Nanobody design against a DUF1651 domain-containing protein

The starting design was a 125-residue nanobody (VHH), modelled against a DUF1651 domain-containing protein from a Synechococcus strain. Every structure and outcome described here was computed, and none rests on measured binding.

Target sequence: MQDRSDRAADASLHPHGGEGWLVNGEQELIVQFRPLGAAPQTQWVELRTFRWVRPHPPVPQSQRRMLRSSAIDAWQHMLKVGWRRCAAPVR

Starting nanobody: QVQLQESGGGLVQPGGSLRLSCAASGFNLITGRSGWFRQAPGKEREFVAASQTLVGRTNYADSVKGRFTISTDNAKNTVYLQMNSLNSGDTAVYYCAASRNLGRFKTLDEDYGYWGQGTQVTVSS

Residues are numbered sequentially along each chain, without an antibody numbering scheme, and all mutations are in the binder.

All three binder loops touched the target. In CDR1, N28 and T31 rested on a target helix carrying A74, H77 and M78, and I30 lay against target M66. CDR2 ran along the target's strands: binder T53 and L54 made backbone hydrogen bonds with target T49, S62 and R64, L54 packed against target V31 and W83, and binder V55 met target L29 and Q61. In CDR3, R100 touched target V81 and L102 touched target Q27.

Trial 1. L54Y was evaluated for its effect on binding, and the prediction was strongly unfavorable. The CDR2 leucine had nestled against target V31 and W83 while its backbone bonded to target T49 and S62. With tyrosine, the binder had no reliable placement. A rigid ring with a polar tip probably did not fit this hydrophobic space. The starting design was kept.

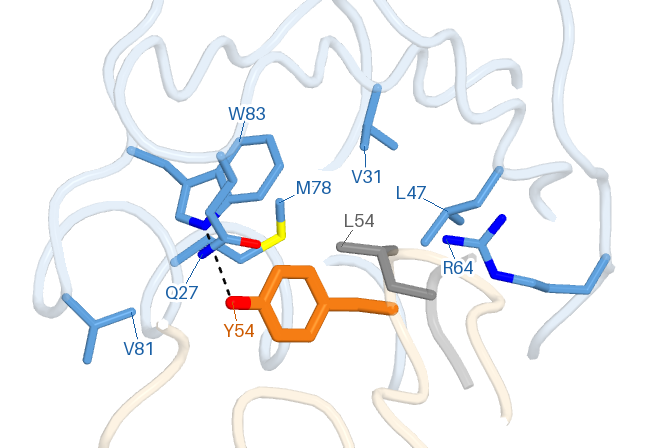
Binder L54Y near target V31, L47, M78 and W83, with the old side chain in gray, the new one in orange and target residues in blue. Only one of the repeated predictions is pictured each time, with dashes for its possible hydrogen bonds; some don't hold up in repeat predictions, and the text doesn't count them.

Trial 2. F27D, I30V, V55I and G56L were tried together, and predicted binding dropped. Binder I30 had leaned on target M66 and binder V55 on target L29 and Q61, while binder F27 and G56 only grazed the surface. The variant could not be placed with confidence, so the loss could not be traced to any one mutation. None was kept.

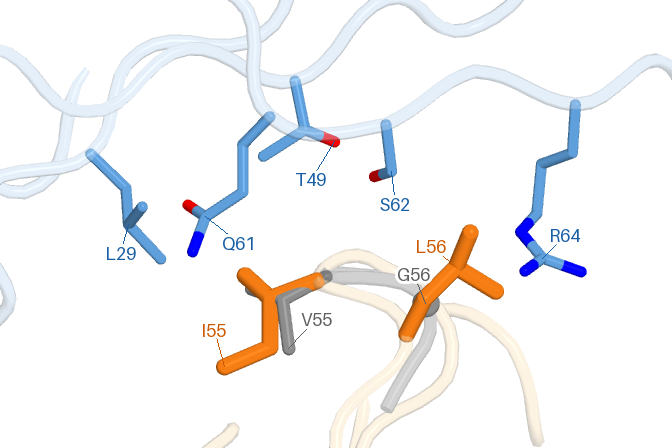
Binder V55I and G56L beside target L29, T49, Q61, S62 and R64.

Trial 3. With N28L, T31V, L54F and G56P, the best design so far remained by far the better predicted binder. The set altered two CDR1 contacts with the target helix and two CDR2 positions beside the strands, and no dependable complex emerged. Given trial 1, the aromatic ring at binder position 54 was a suspect, though it was not isolated. The set was dropped.

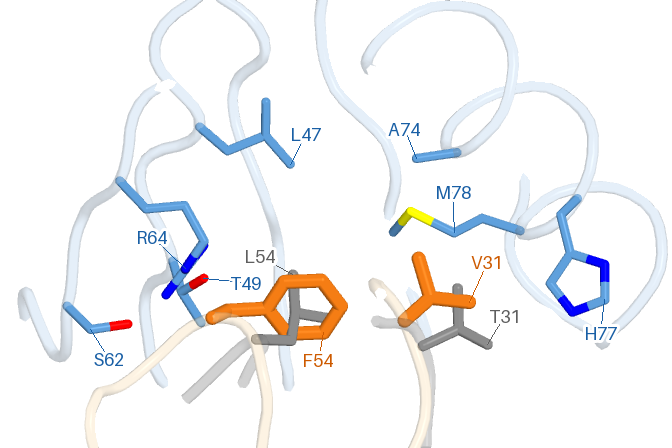
Binder L54F and T31V, laid onto the earlier design's pose, near target T49, R64, A74, H77 and M78.

Trial 4. Under R100I, interaction with the target was predicted to be favored. Isoleucine kept the CDR3 contact that arginine had made with target V81. Elsewhere, binder F27 settled against target H77 and binder L54 reached target M78. A shorter, uncharged side chain probably suited the surface around the valine better than a long, charged one. R100I was carried forward.

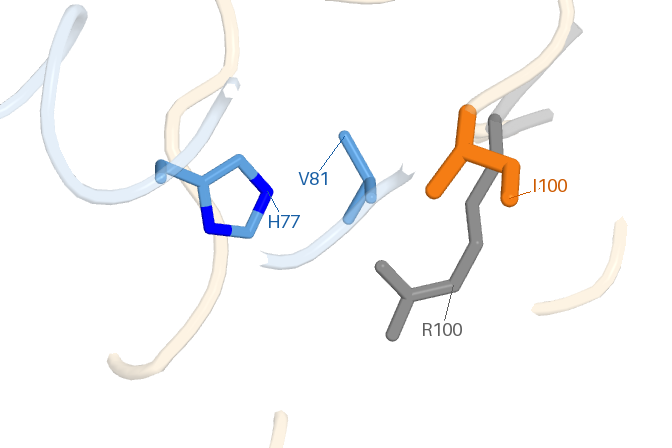
Binder R100I next to target H77 and V81.

Trial 5. G26L, N28T, L54I and R57Y were assessed as a group, and the computed verdict was strongly unfavorable. R57Y removed a positive charge near target R51, which might have been expected to help. However, the set also disturbed CDR1 beside target A74 and H77, and put a beta-branched residue in place of the leucine touching target M78. No credible pose remained to show which change mattered, and all four were discarded.

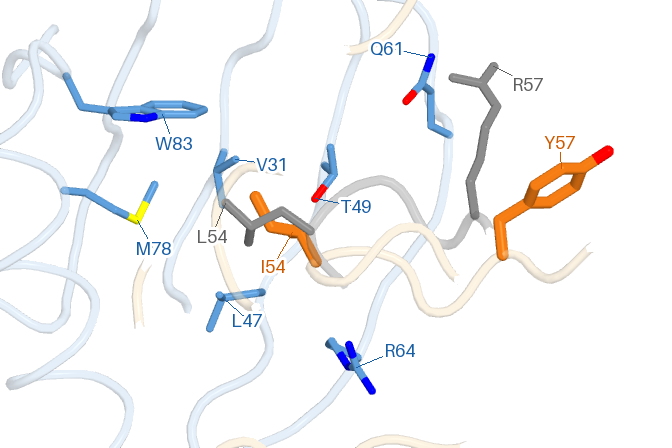
Binder L54I and R57Y with target V31, T49, Q61, M78 and W83.

Trial 6. F27Y, N28Y, T53I and L102P were tried, and binding fell in the model. Binder Y27 stayed on target H77, and binder I53 kept the backbone bond to target R64. Binder Y28 traded target A74 and H77 for packing and a hydrogen bond with target D73. Binder P102 only brushed target Q27, losing the leucine's backbone bond to it and the packing on target L29. Binder L54 also left target M78. New contacts from binder I30 to target R64 and binder Q52 to target Q27 apparently did not compensate, and the set was dropped.

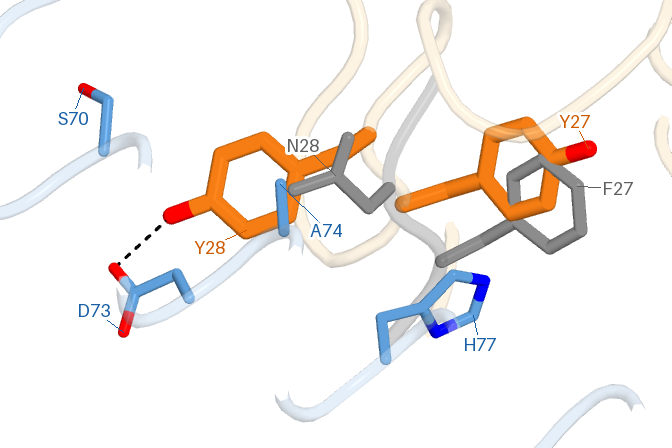
Binder N28Y and F27Y beside target S70, D73, A74 and H77.

Trial 7. L102G left the best design so far as the better predicted binder. The CDR3 leucine had covered target Q27 and L29 and made a backbone bond to Q27, whereas glycine held no lasting contact. Binder F27, T31 and I100 also lost packing on target H77, A74 and V81, respectively. The spread of these losses suggested that the leucine helped seat the binder as a whole, and it was retained.

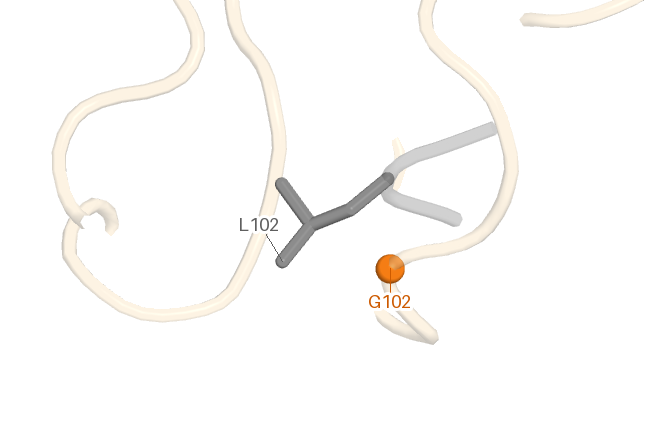
Binder L102G, with the old binder laid onto the new pose and no target residue close enough to be drawn.

Trial 8. With L102Y, the modelled interaction was disfavored. Tyrosine touched target Q27, V81 and W83, but gave up the backbone bond to Q27 and the packing on target L29. Binder I30 gained target R64, while binder L54 lost target M78. With trial 7, this suggested that position 102 needed leucine's particular fit, which extra bulk could not replace. The mutation was not kept.

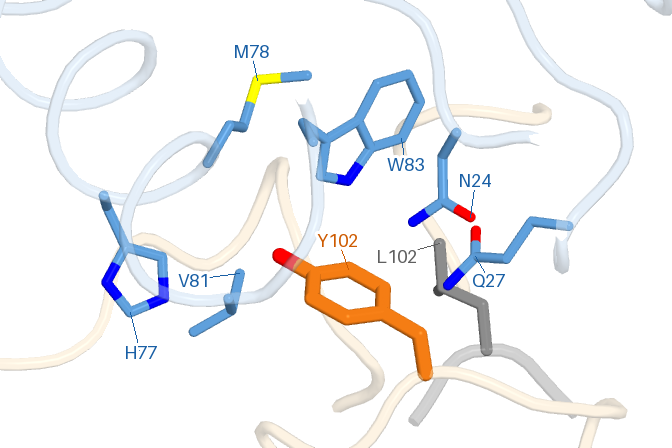
Binder L102Y among target N24, Q27, M78, V81 and W83.

Trial 9. N28S and T53V were evaluated together, and the predicted effect on binding was unfavorable. The shorter serine still touched target H77 but no longer reached target A74, which binder I30 picked up. Valine preserved the backbone bond to target R64 without packing against it, and binder L54 slipped off target M78. Slightly looser packing may explain the result, though the two mutations could not be separated. Both were dropped.

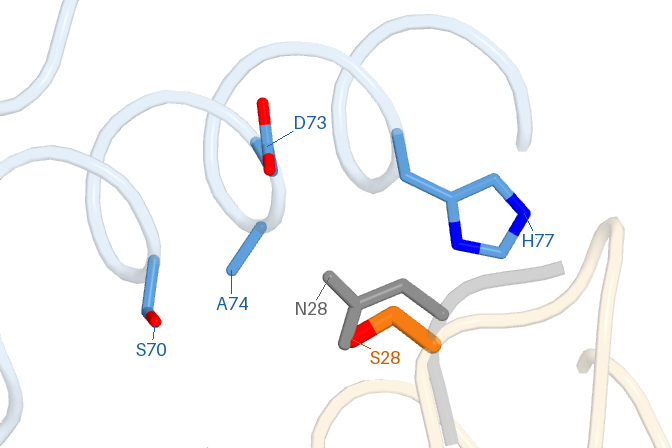
Binder N28S near target S70, D73, A74 and H77.

Trial 10. N28A and V55N were tried, and predicted binding dropped steeply. Alanine shortened the side chain resting on target A74 and H77, while asparagine put a polar amide where valine had met target L29 and Q61. The model found no trustworthy binding arrangement. Either change could have been responsible, and neither was kept.

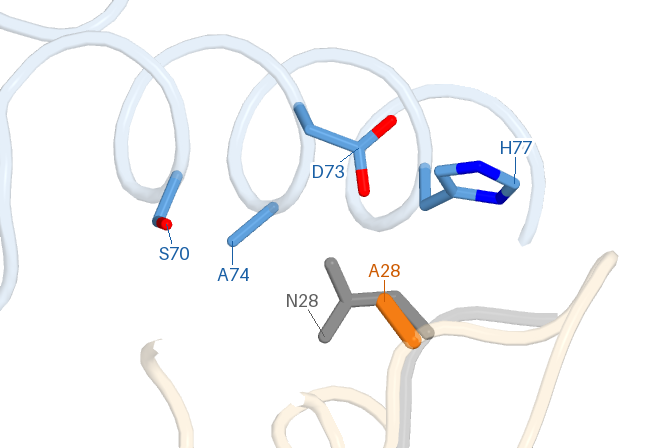
Binder N28A facing target S70, D73, A74 and H77.

Trial 11. With G103R, the best design so far was outperformed as a predicted binder. The CDR3 glycine had scarcely reached target Q27. Arginine packed against that residue, made a backbone bond to it, hydrogen-bonded to the backbone of target E26 and formed a salt bridge with target E28. Binder F27 lost its packing on target H77. A long, positive side chain appeared well matched to this acidic, polar patch, and G103R was carried forward with R100I.

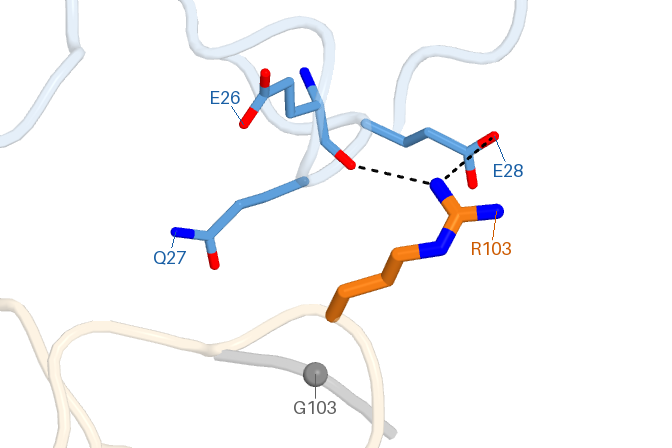
Binder G103R alongside target E26, Q27 and E28.

Trial 12. Under I30E, interaction with the target was predicted to be strongly disfavored. The CDR1 isoleucine had lain against target M66, and with glutamate no convincing pose was found. Although target R64 was nearby as a possible partner, the cost of holding a charged group against the methionine may have outweighed any attraction. The mutation was discarded.

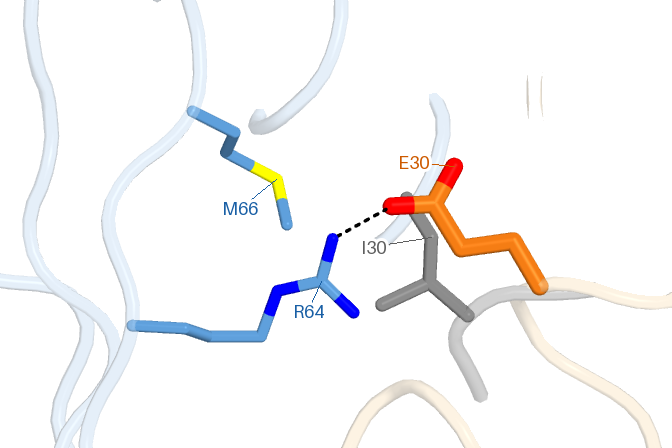
Binder I30E near target R64 and M66.

Trial 13. T31R was evaluated, and the computed effect on binding was strongly unfavorable. The CDR1 threonine had sat against target A74, H77 and M78, and the arginine variant could not be positioned reliably. This close-fitting, largely nonpolar helix face probably had no room for a long, charged side chain. The mutation was not kept.

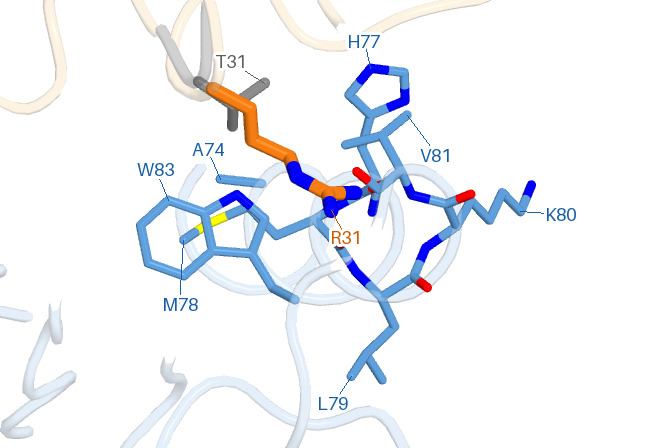
Binder T31R, laid onto the earlier design's pose, near target A74, H77, M78, V81 and W83.

Trial 14. T53P and I100N were tried together, and binding rose in the model. Proline kept the backbone bond to target R64 and may have stiffened CDR2. Asparagine maintained the packing on target V81 and added a hydrogen bond to target H77, so a compact polar residue could also serve there. The gain came although binder N28 lost a backbone bond to target H77, binder T31 lost its packing on that histidine, and binder L54 left target M78. Neither mutation could be credited alone, and both were carried forward.

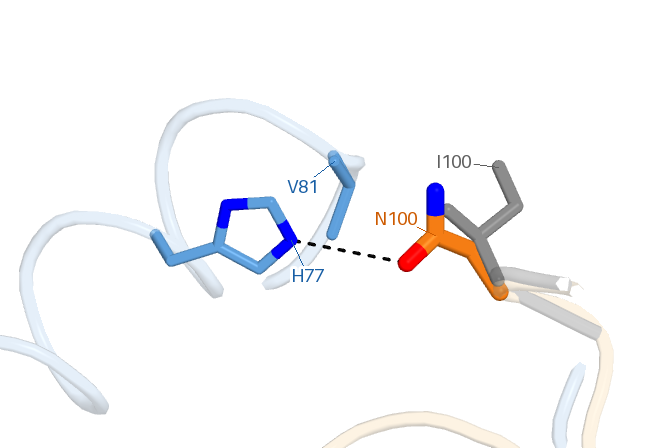
Binder I100N next to target H77 and V81.

Trial 15. After L54W, the best design so far was still much the better predicted binder. The leucine's packing on target V31 and W83 and its backbone bonds to target T49 and S62 gave way to an uncertain pose. As with tyrosine, the ring was probably too large for the space, and its hydrophobicity did not make up for that. Leucine stayed.

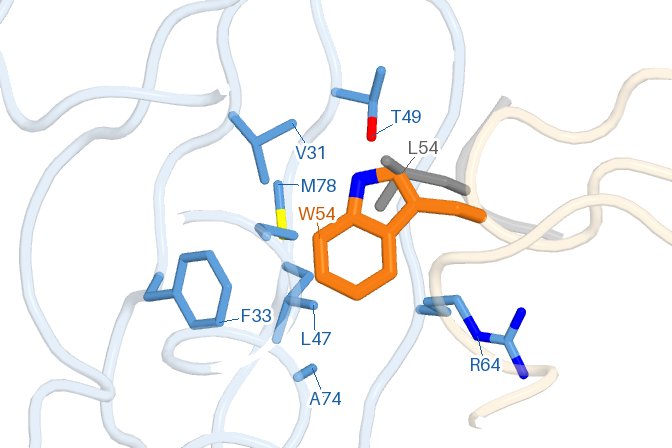
Binder L54W among target V31, F33, L47, T49 and M78.

Trial 16. With V55L and G56D, the predicted interaction was essentially unaffected. Leucine kept valine's contact with target L29 but not the one with target Q61. Aspartate, like glycine, only skimmed target S62. This part of CDR2 seemed to tolerate the pair without profiting from it, and the best design so far was unchanged.

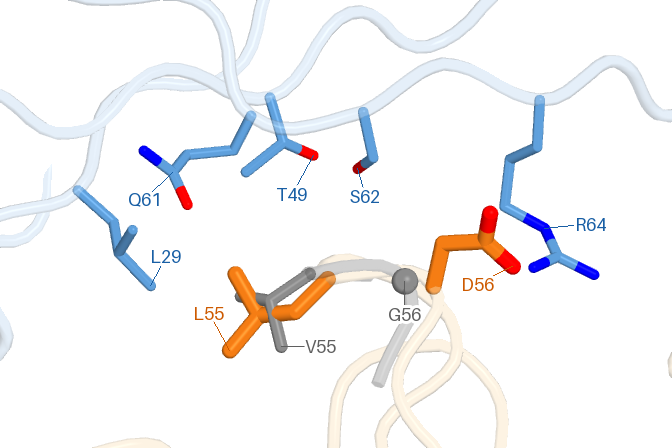
Binder V55L and G56D beside target L29, Q61, S62 and R64.

Trial 17. I30A, T31V, G56D and G113D were evaluated together, and the prediction for binding was favorable. Binder I30 had by then been resting on target R64, and alanine only grazed target M66. Valine at binder position 31 kept the contact with target M78 but not with target A74. Binder D56 still just brushed target S62, and position 113 in CDR3 had no steady target contact before or after. The contacts did not explain the gain, and no mutation was isolated. All four were kept.

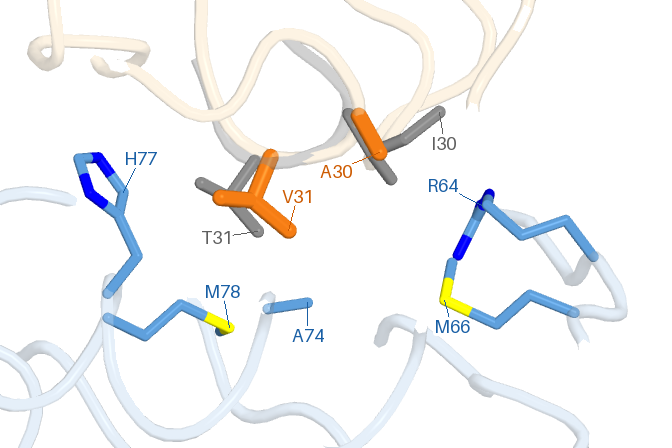
Binder T31V and I30A near target R64, M66, A74, H77 and M78.

The design from trial 17 was the best overall, ranking far above the start with a confidently predicted interface. It differed from the start by I30A, T31V, T53P, G56D, R100N, G103R and G113D.

Final nanobody: QVQLQESGGGLVQPGGSLRLSCAASGFNLAVGRSGWFRQAPGKEREFVAASQPLVDRTNYADSVKGRFTISTDNAKNTVYLQMNSLNSGDTAVYYCAASNNLRRFKTLDEDYDYWGQGTQVTVSS

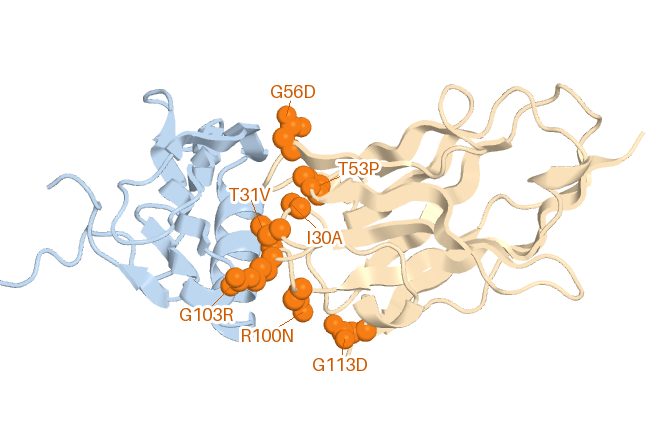
The whole final complex, with the target in pale blue, the binder in pale orange and side chains that differ from the start as orange spheres.

Along the target's strands, the predictions favored a CDR2 whose backbone at positions 53 and 54 bonded to target T49, S62 and R64. They favored leucine at binder position 54, against target V31 and W83; every variant that replaced it fared far worse. Binder position 55 suited an aliphatic residue on target L29, and proline was accommodated at position 53.

On the helix spanning target A74 to V81, the predictions favored compact, uncharged side chains: binder N28 against target A74 and H77, threonine or valine at binder position 31 against target M78, and isoleucine or asparagine at binder position 100 against target V81. No variant replacing binder N28 improved, though it was never mutated alone. Around target E26 to L29, they favored leucine at binder position 102 and arginine at 103. The arginine's bond to the target E26 backbone and its packing on target Q27 persisted in the final model, while the salt bridge did not.

The changes to avoid, by these predictions, were aromatic rings at binder position 54, glycine or tyrosine at 102, glutamate at 30 and arginine at 31.